The target is the IrrE N-terminal-like domain-containing protein from Paucilactobacillus.

Target sequence: MDDIVIDLCNYAMKHNIGFILTKHLDSSTVAAANTESRTIIVNTNYKDKRQIPLQFAHEIGHIVNGDHSMRALYFTPSRYGIELKANITALNLLAPYYLEDKPDEYVDVDSFMEMFAVPEHLRDAAEQVLYSND

Starting binder: MTPADVRSLLNHPSARHPKVTEEKAKDKDGNPITVKVYEFRADTGVVVRNTYFFDSDGYIIEVEESMERLPLQ

The predicted pose of the binder on its target:
Amino acid sequence: MDDIVIDLCNYAMKHNIGFILTKHLDSSTVAAANTESRTIIVNTNYKDKRQIPLQFAHEIGHIVNGDHSMRALYFTPSRYGIELKANITALNLLAPYYLEDKPDEYVDVDSFMEMFAVPEHLRDAAEQVLYSND
Amino acid sequence: MTPADVRSLLNHPSARHPKVTEEKAKDKDGNPITVKVYEFRADTGVVVRNTYFFDSDGYIIEVEESMERLPLQ
């Protein structure tokens, strides 16, 4: 299991967020959350393993942000206001892992996006997260 | 698993209130660990179990997963 995914499990547990990890899904099945039960399902068989932490953090973002939906919220890049907000929350959760032991002159949005397979639609959000002032 | 299984898992009461079993154990170096098995059920007969390994500070250090499909009654 990826150490970042384990850290996200610890974060979720501390925030009373349930999570179901399974490899028994099709390789194209993205993560989903039920905001009422505060429970997330994550496909550890997802085809691009780099994106699993982003999908998990995105669903955590929906719950932490207080989003509510009658239907499961599946991982999608920046389609709606709550989706953008969830993606910003997710990128803020992941940024410390990219920045760990990295000098400021080596910080680059392209390498951040490559590390987590961040979709191009989220470039502006990734820039905001990495380059916004303290 | 199918899309119906996923929806059922997320909507089942066990999503919010999974059955949890706990066991004290030691890792290969003799350090105390706690093992918890979280069991999630679907009305389709799917059961997913996540096994969490906690260090003495209460942090998850490893996760294992299993799934089975039970016959419908």

All structures and binding outcomes here are model predictions, and experiments might show something different.

The first variant, N11L with A15H, is a much poorer predicted binder than the starting design, our initial reference. Leu11, in the binder's first helix, touches the target's Asn34 but cannot hydrogen-bond to it as Asn11 does. In the following loop, His15 loses both the side-chain contact and the backbone hydrogen bond that Ala15 makes with the target's Thr39. Either loss could matter.

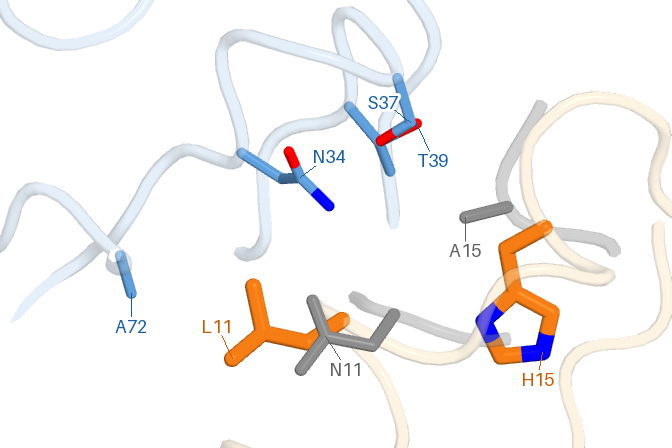
N11L and A15H near the target's Asn34, Ser37 and Thr39, with old side chains gray, new ones orange and target residues blue. In every panel, a dashed line is a polar contact in that particular model; the text counts only contacts that most of the models share.

Combining M1V with A15G also gives a much poorer predicted binder. At the binder's N-terminus, valine still meets the target's His24 and Leu25 but no longer reaches Thr22. Gly15 keeps the backbone bond to target Thr39, yet has no methyl group to rest against it.

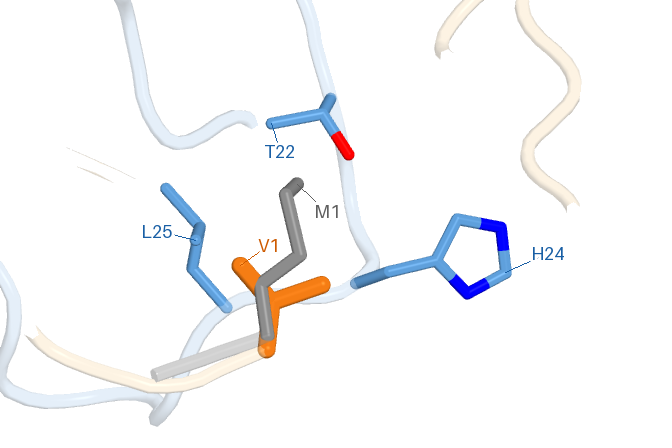
M1V beside the target's Thr22, His24 and Leu25.

With A15Q and Y38W, predicted binding is again much poorer. Trp38, on the binder's second strand, makes fuller contact with the target's Met13, but Gln15 only grazes target Thr39 and loses the hydrogen bond. A longer side chain may keep this loop from seating.

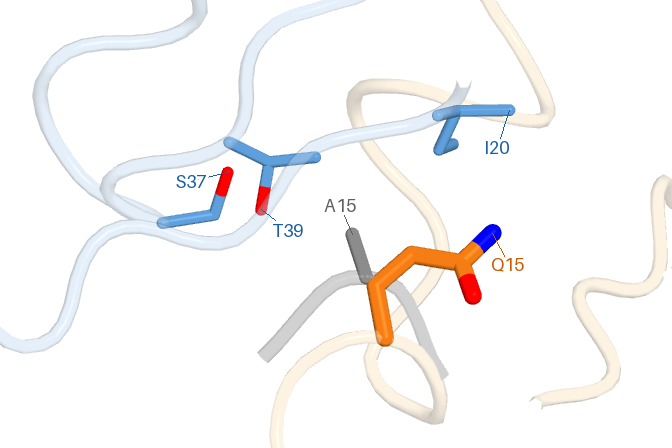
A15Q with the target's Ile20, Ser37 and Thr39.

N11T with I61Q makes a better predicted binder and becomes the reference. Thr11 gives up the hydrogen bond to the target's Asn34, while Gln61, on the fourth strand, merely brushes target Ile6, as isoleucine did. The contacts do not explain the gain, but they show that bond to be dispensable.

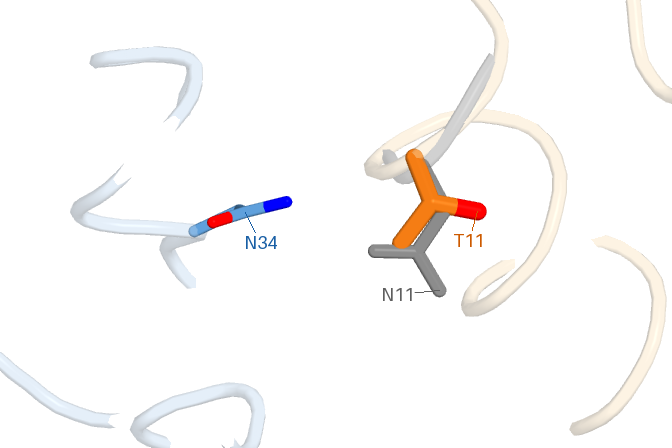
N11T next to the target's Asn34.

The variant carrying R16S and N50Y is a much poorer predicted binder than this new reference. Ser16 still touches the target's Ser37, and Tyr50, on the third strand, keeps the bond to the backbone of target Leu21 while adding contact with Ile20. However, binder Val48 leaves that isoleucine and binder Glu65 loses its bond to target His24, so the ring may be crowding its neighbours.

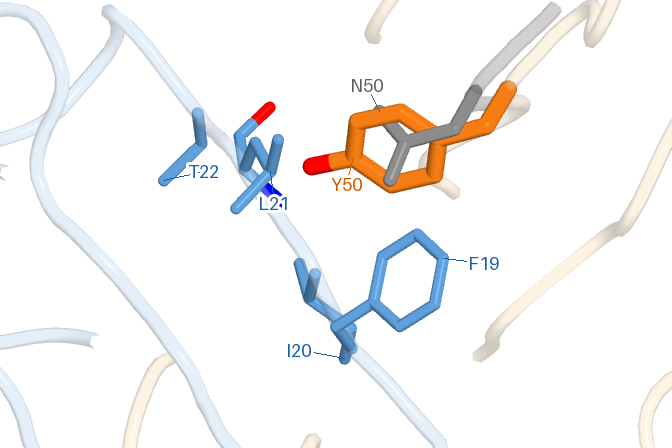
N50Y against the target's Phe19, Ile20, Leu21 and Thr22.

V6E and R16K leave predicted binding about the same, so the reference stands. Glu6, in the first helix, lies against the target's Ile41 and also Leu25, presumably through its aliphatic stem. Lys16 preserves both arginine's positive charge and its contact with target Ser37.

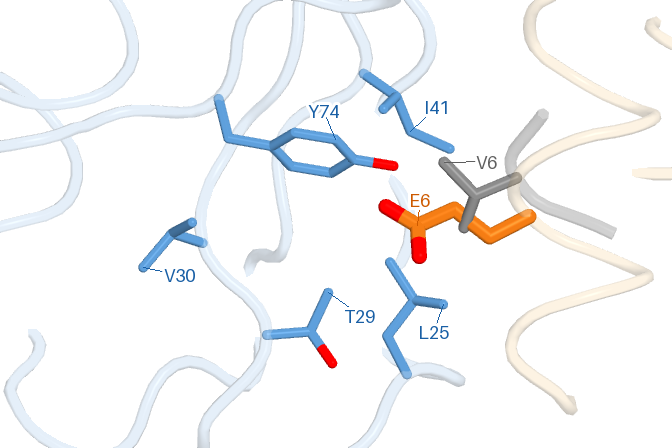
V6E among the target's Leu25, Ile41 and Tyr74.

Pairing L9G with E65A yields a much poorer predicted binder. Glu65, on the binder's fourth strand, hydrogen-bonds to the target's Thr22, His24 and the Lys23 backbone, and alanine can replace none of this. Leu9 has little target contact to lose, although glycine may also destabilize its helix.

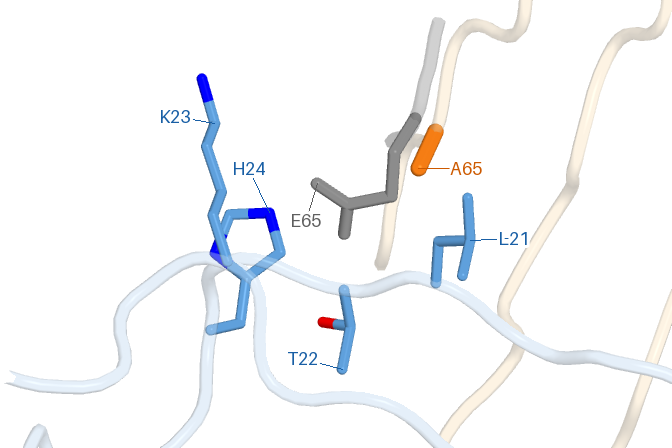
E65A opposite the target's Leu21, Thr22, Lys23 and His24.

M1I together with V48K is a much poorer predicted binder. Ile1 retains methionine's contacts. Lys48, on the third strand, reaches beyond the target's Ile20 to Thr22 and bonds to the Leu21 backbone, but binder Glu65 loses its bonds to target Thr22 and His24. The lysine may be disrupting a more valuable polar network.

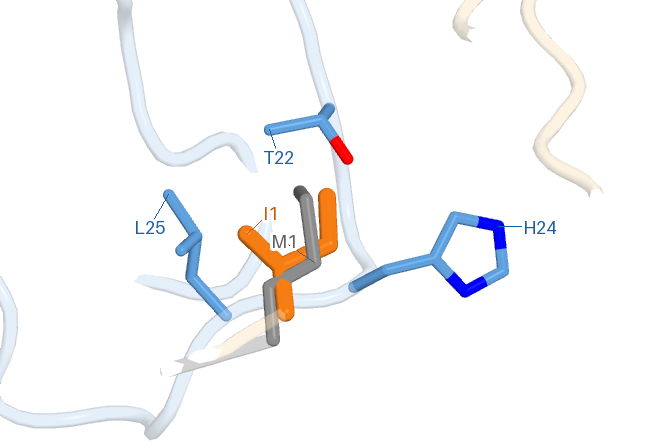
M1I alongside the target's Thr22, His24 and Leu25.

Two charge reversals, R16E and E65R, produce a much poorer predicted binder. Glu16 trades the target's Ser37 for a salt bridge with its Lys14, while Arg65 loses glutamate's entire network and only skims target Met13. Such distant new partners suggest that the binder has shifted its pose.

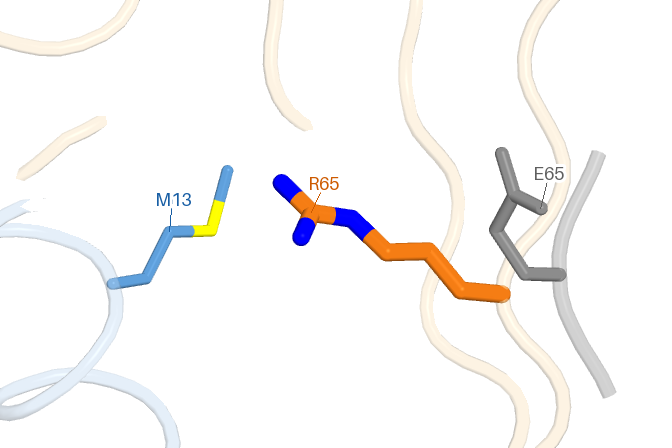
E65R and the target's Met13, with the old binder laid onto the new pose.

The L9F and Q61V variant is a poorer predicted binder, though by a smaller margin. Phe9 presses against the target's Ile20 and Ile41, which leucine hardly reaches, but binder Val6 moves from Ile41 to target Leu25 and Tyr74. The ring may simply displace existing packing. Val61 stays peripheral, though losing the glutamine could also contribute.

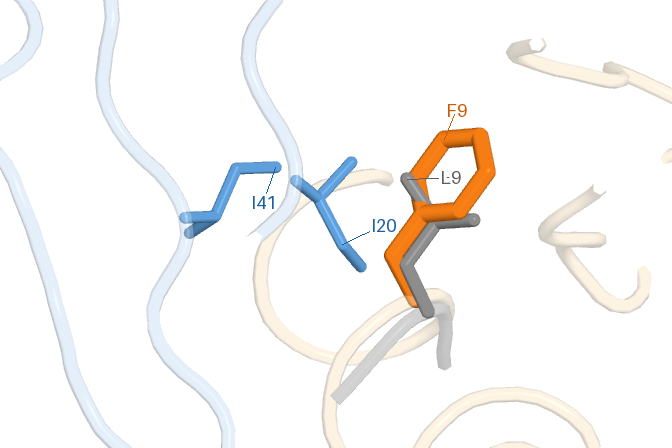
L9F near the target's Ile20 and Ile41.

Q61Y with E62D is neither a better nor a poorer predicted binder. Both fourth-strand positions remain at the fringe, with Tyr61 brushing the target's Ile6 and Asp62 its Met1 and Ile6, which probably explains the tolerance.

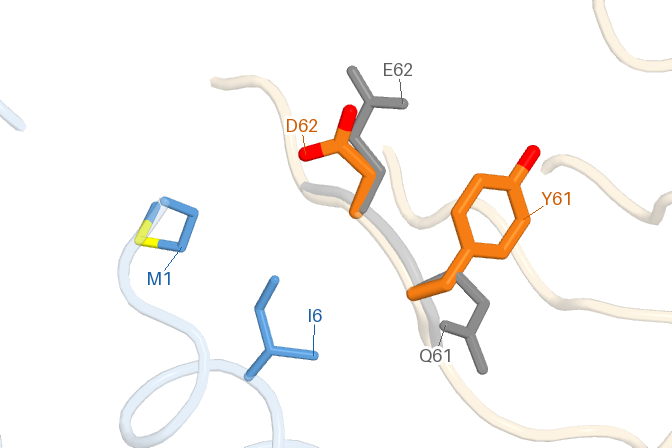
Q61Y and E62D near the target's Met1 and Ile6.

Predicted binding is likewise essentially unchanged by V6L and E62L. Leu6 extends valine's contact with the target's Ile41 to Leu25 and Tyr74, while Leu62 remains marginal. The added hydrophobic contact brings no evident benefit.

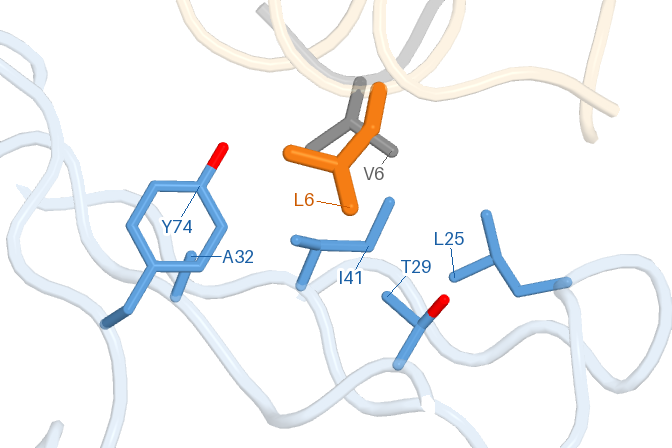
V6L surrounded by the target's Leu25, Ile41 and Tyr74.

M1V returns with R16D, and the result is a much poorer predicted binder. Val1 again falls short of the target's Thr22. Asp16 largely withdraws from target Ser37, and binder Leu10 loses its backbone bond to that serine. Both the shorter N-terminal side chain and the lost positive charge are plausible causes.

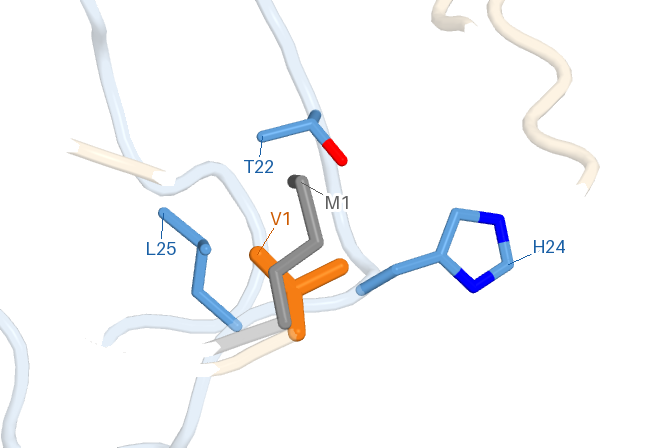
M1V with the target's Thr22, His24 and Leu25.

A15M plus Q61N is a much poorer predicted binder. Met15 contacts the target's Ile20 and Thr39 but forfeits the backbone bond to Thr39, and binder Leu10 loses its hold on target Ala32 and Ser37. With Asn61 still peripheral, bulk at position 15 is the likelier cause.

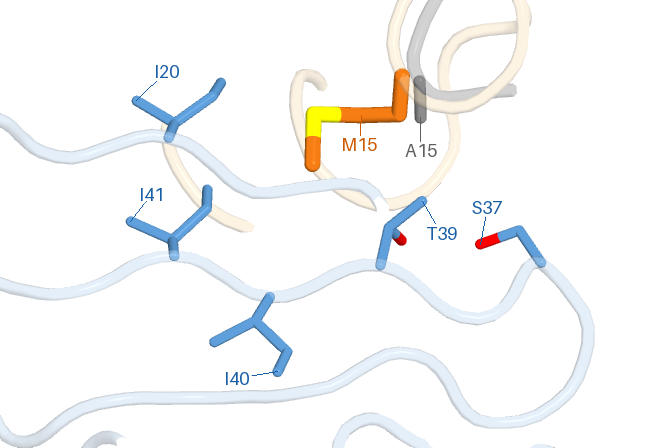
A15M among the target's Ile20, Ser37, Thr39 and Ile41.

When A15Q accompanies E62N, the variant is a much poorer predicted binder too. Gln15 once more fails to bond to the target's Thr39, while Asn62 only skirts target Met1 and Ile6. Since position 62 has tolerated other substitutions, suspicion falls on the glutamine.

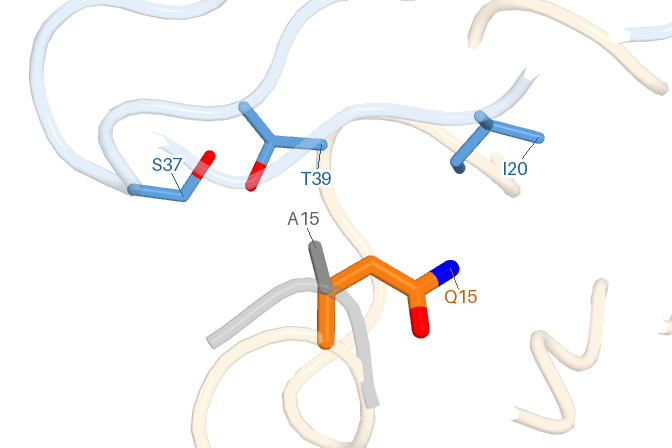
A15Q facing the target's Ile20, Ser37 and Thr39.

Y52K with E62D gives a better predicted binder, and both substitutions enter the reference. Lys52, on the third strand, lies along the target's Phe19 as tyrosine did, and binder Ile60 now reaches that ring too, perhaps because the slimmer lysine leaves room. Asp62 stays marginal. Its earlier appearance in a neutral variant points toward Lys52, though neither substitution is tested alone.

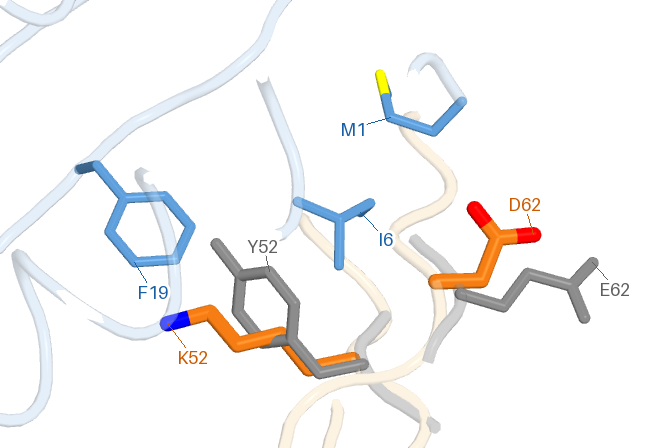
Y52K and E62D with the target's Met1, Ile6 and Phe19.

F40A and Y59H make a comparable predicted binder to this reference and are not carried forward. Ala40, on the second strand, still touches the target's Ile20, while His59, in a loop, loosens the contact with target Asn10. Neither original ring appears essential.

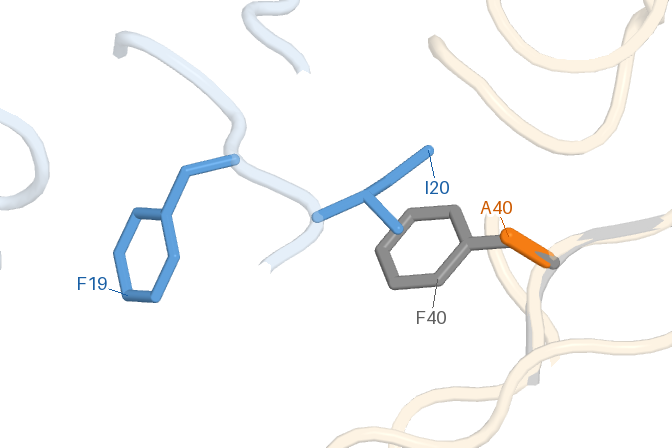
F40A beside the target's Phe19 and Ile20.

The best design overall therefore carries N11T, Y52K, I61Q and E62D. It is a much better predicted binder than the start, with a confidently modelled interface.

Final binder: MTPADVRSLLTHPSARHPKVTEEKAKDKDGNPITVKVYEFRADTGVVVRNTKFFDSDGYIQDVEESMERLPLQ

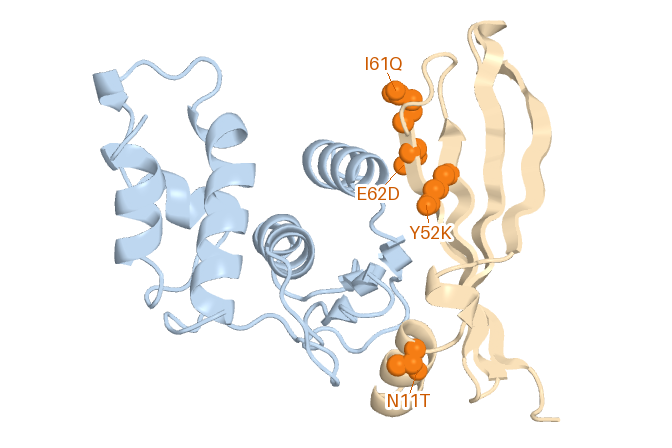
The final complex, with the target pale blue, the binder pale orange and side chains that differ from the start as orange spheres.

For this target, the predictions favor hydrophobic packing held in place by well-positioned hydrogen bonds. Binder Leu10 nestles among the target's Ala32, Asn34, Thr39, Ile40 and Ile41, while binder Ile60 covers target Cys9, Asn10, Met13 and Phe19, with binder Phe54 also on Met13. These hydrophobic residues are never varied, so their importance is inferred from contacts.

Because substitutions come in pairs, the other preferences are also inferences. The binder seems to need alanine at 15, small enough to allow the backbone bond to target Thr39, and glutamate at 65 to engage target Thr22, Lys23 and His24. The models also favor keeping binder Met1 against target residues 22, 24 and 25, a long positive side chain at 16 near target Ser37, compact Val48 and Asn50 along target Ile20 and Leu21, and lysine at 52 against target Phe19. Binder positions 6, 61 and 62 are more forgiving.

The changes to avoid are glycine or bulk at 15, loss of the glutamate at 65, acids at 16, and larger side chains at 9, 48 or 50 whose new contacts come at the expense of their neighbours' interactions.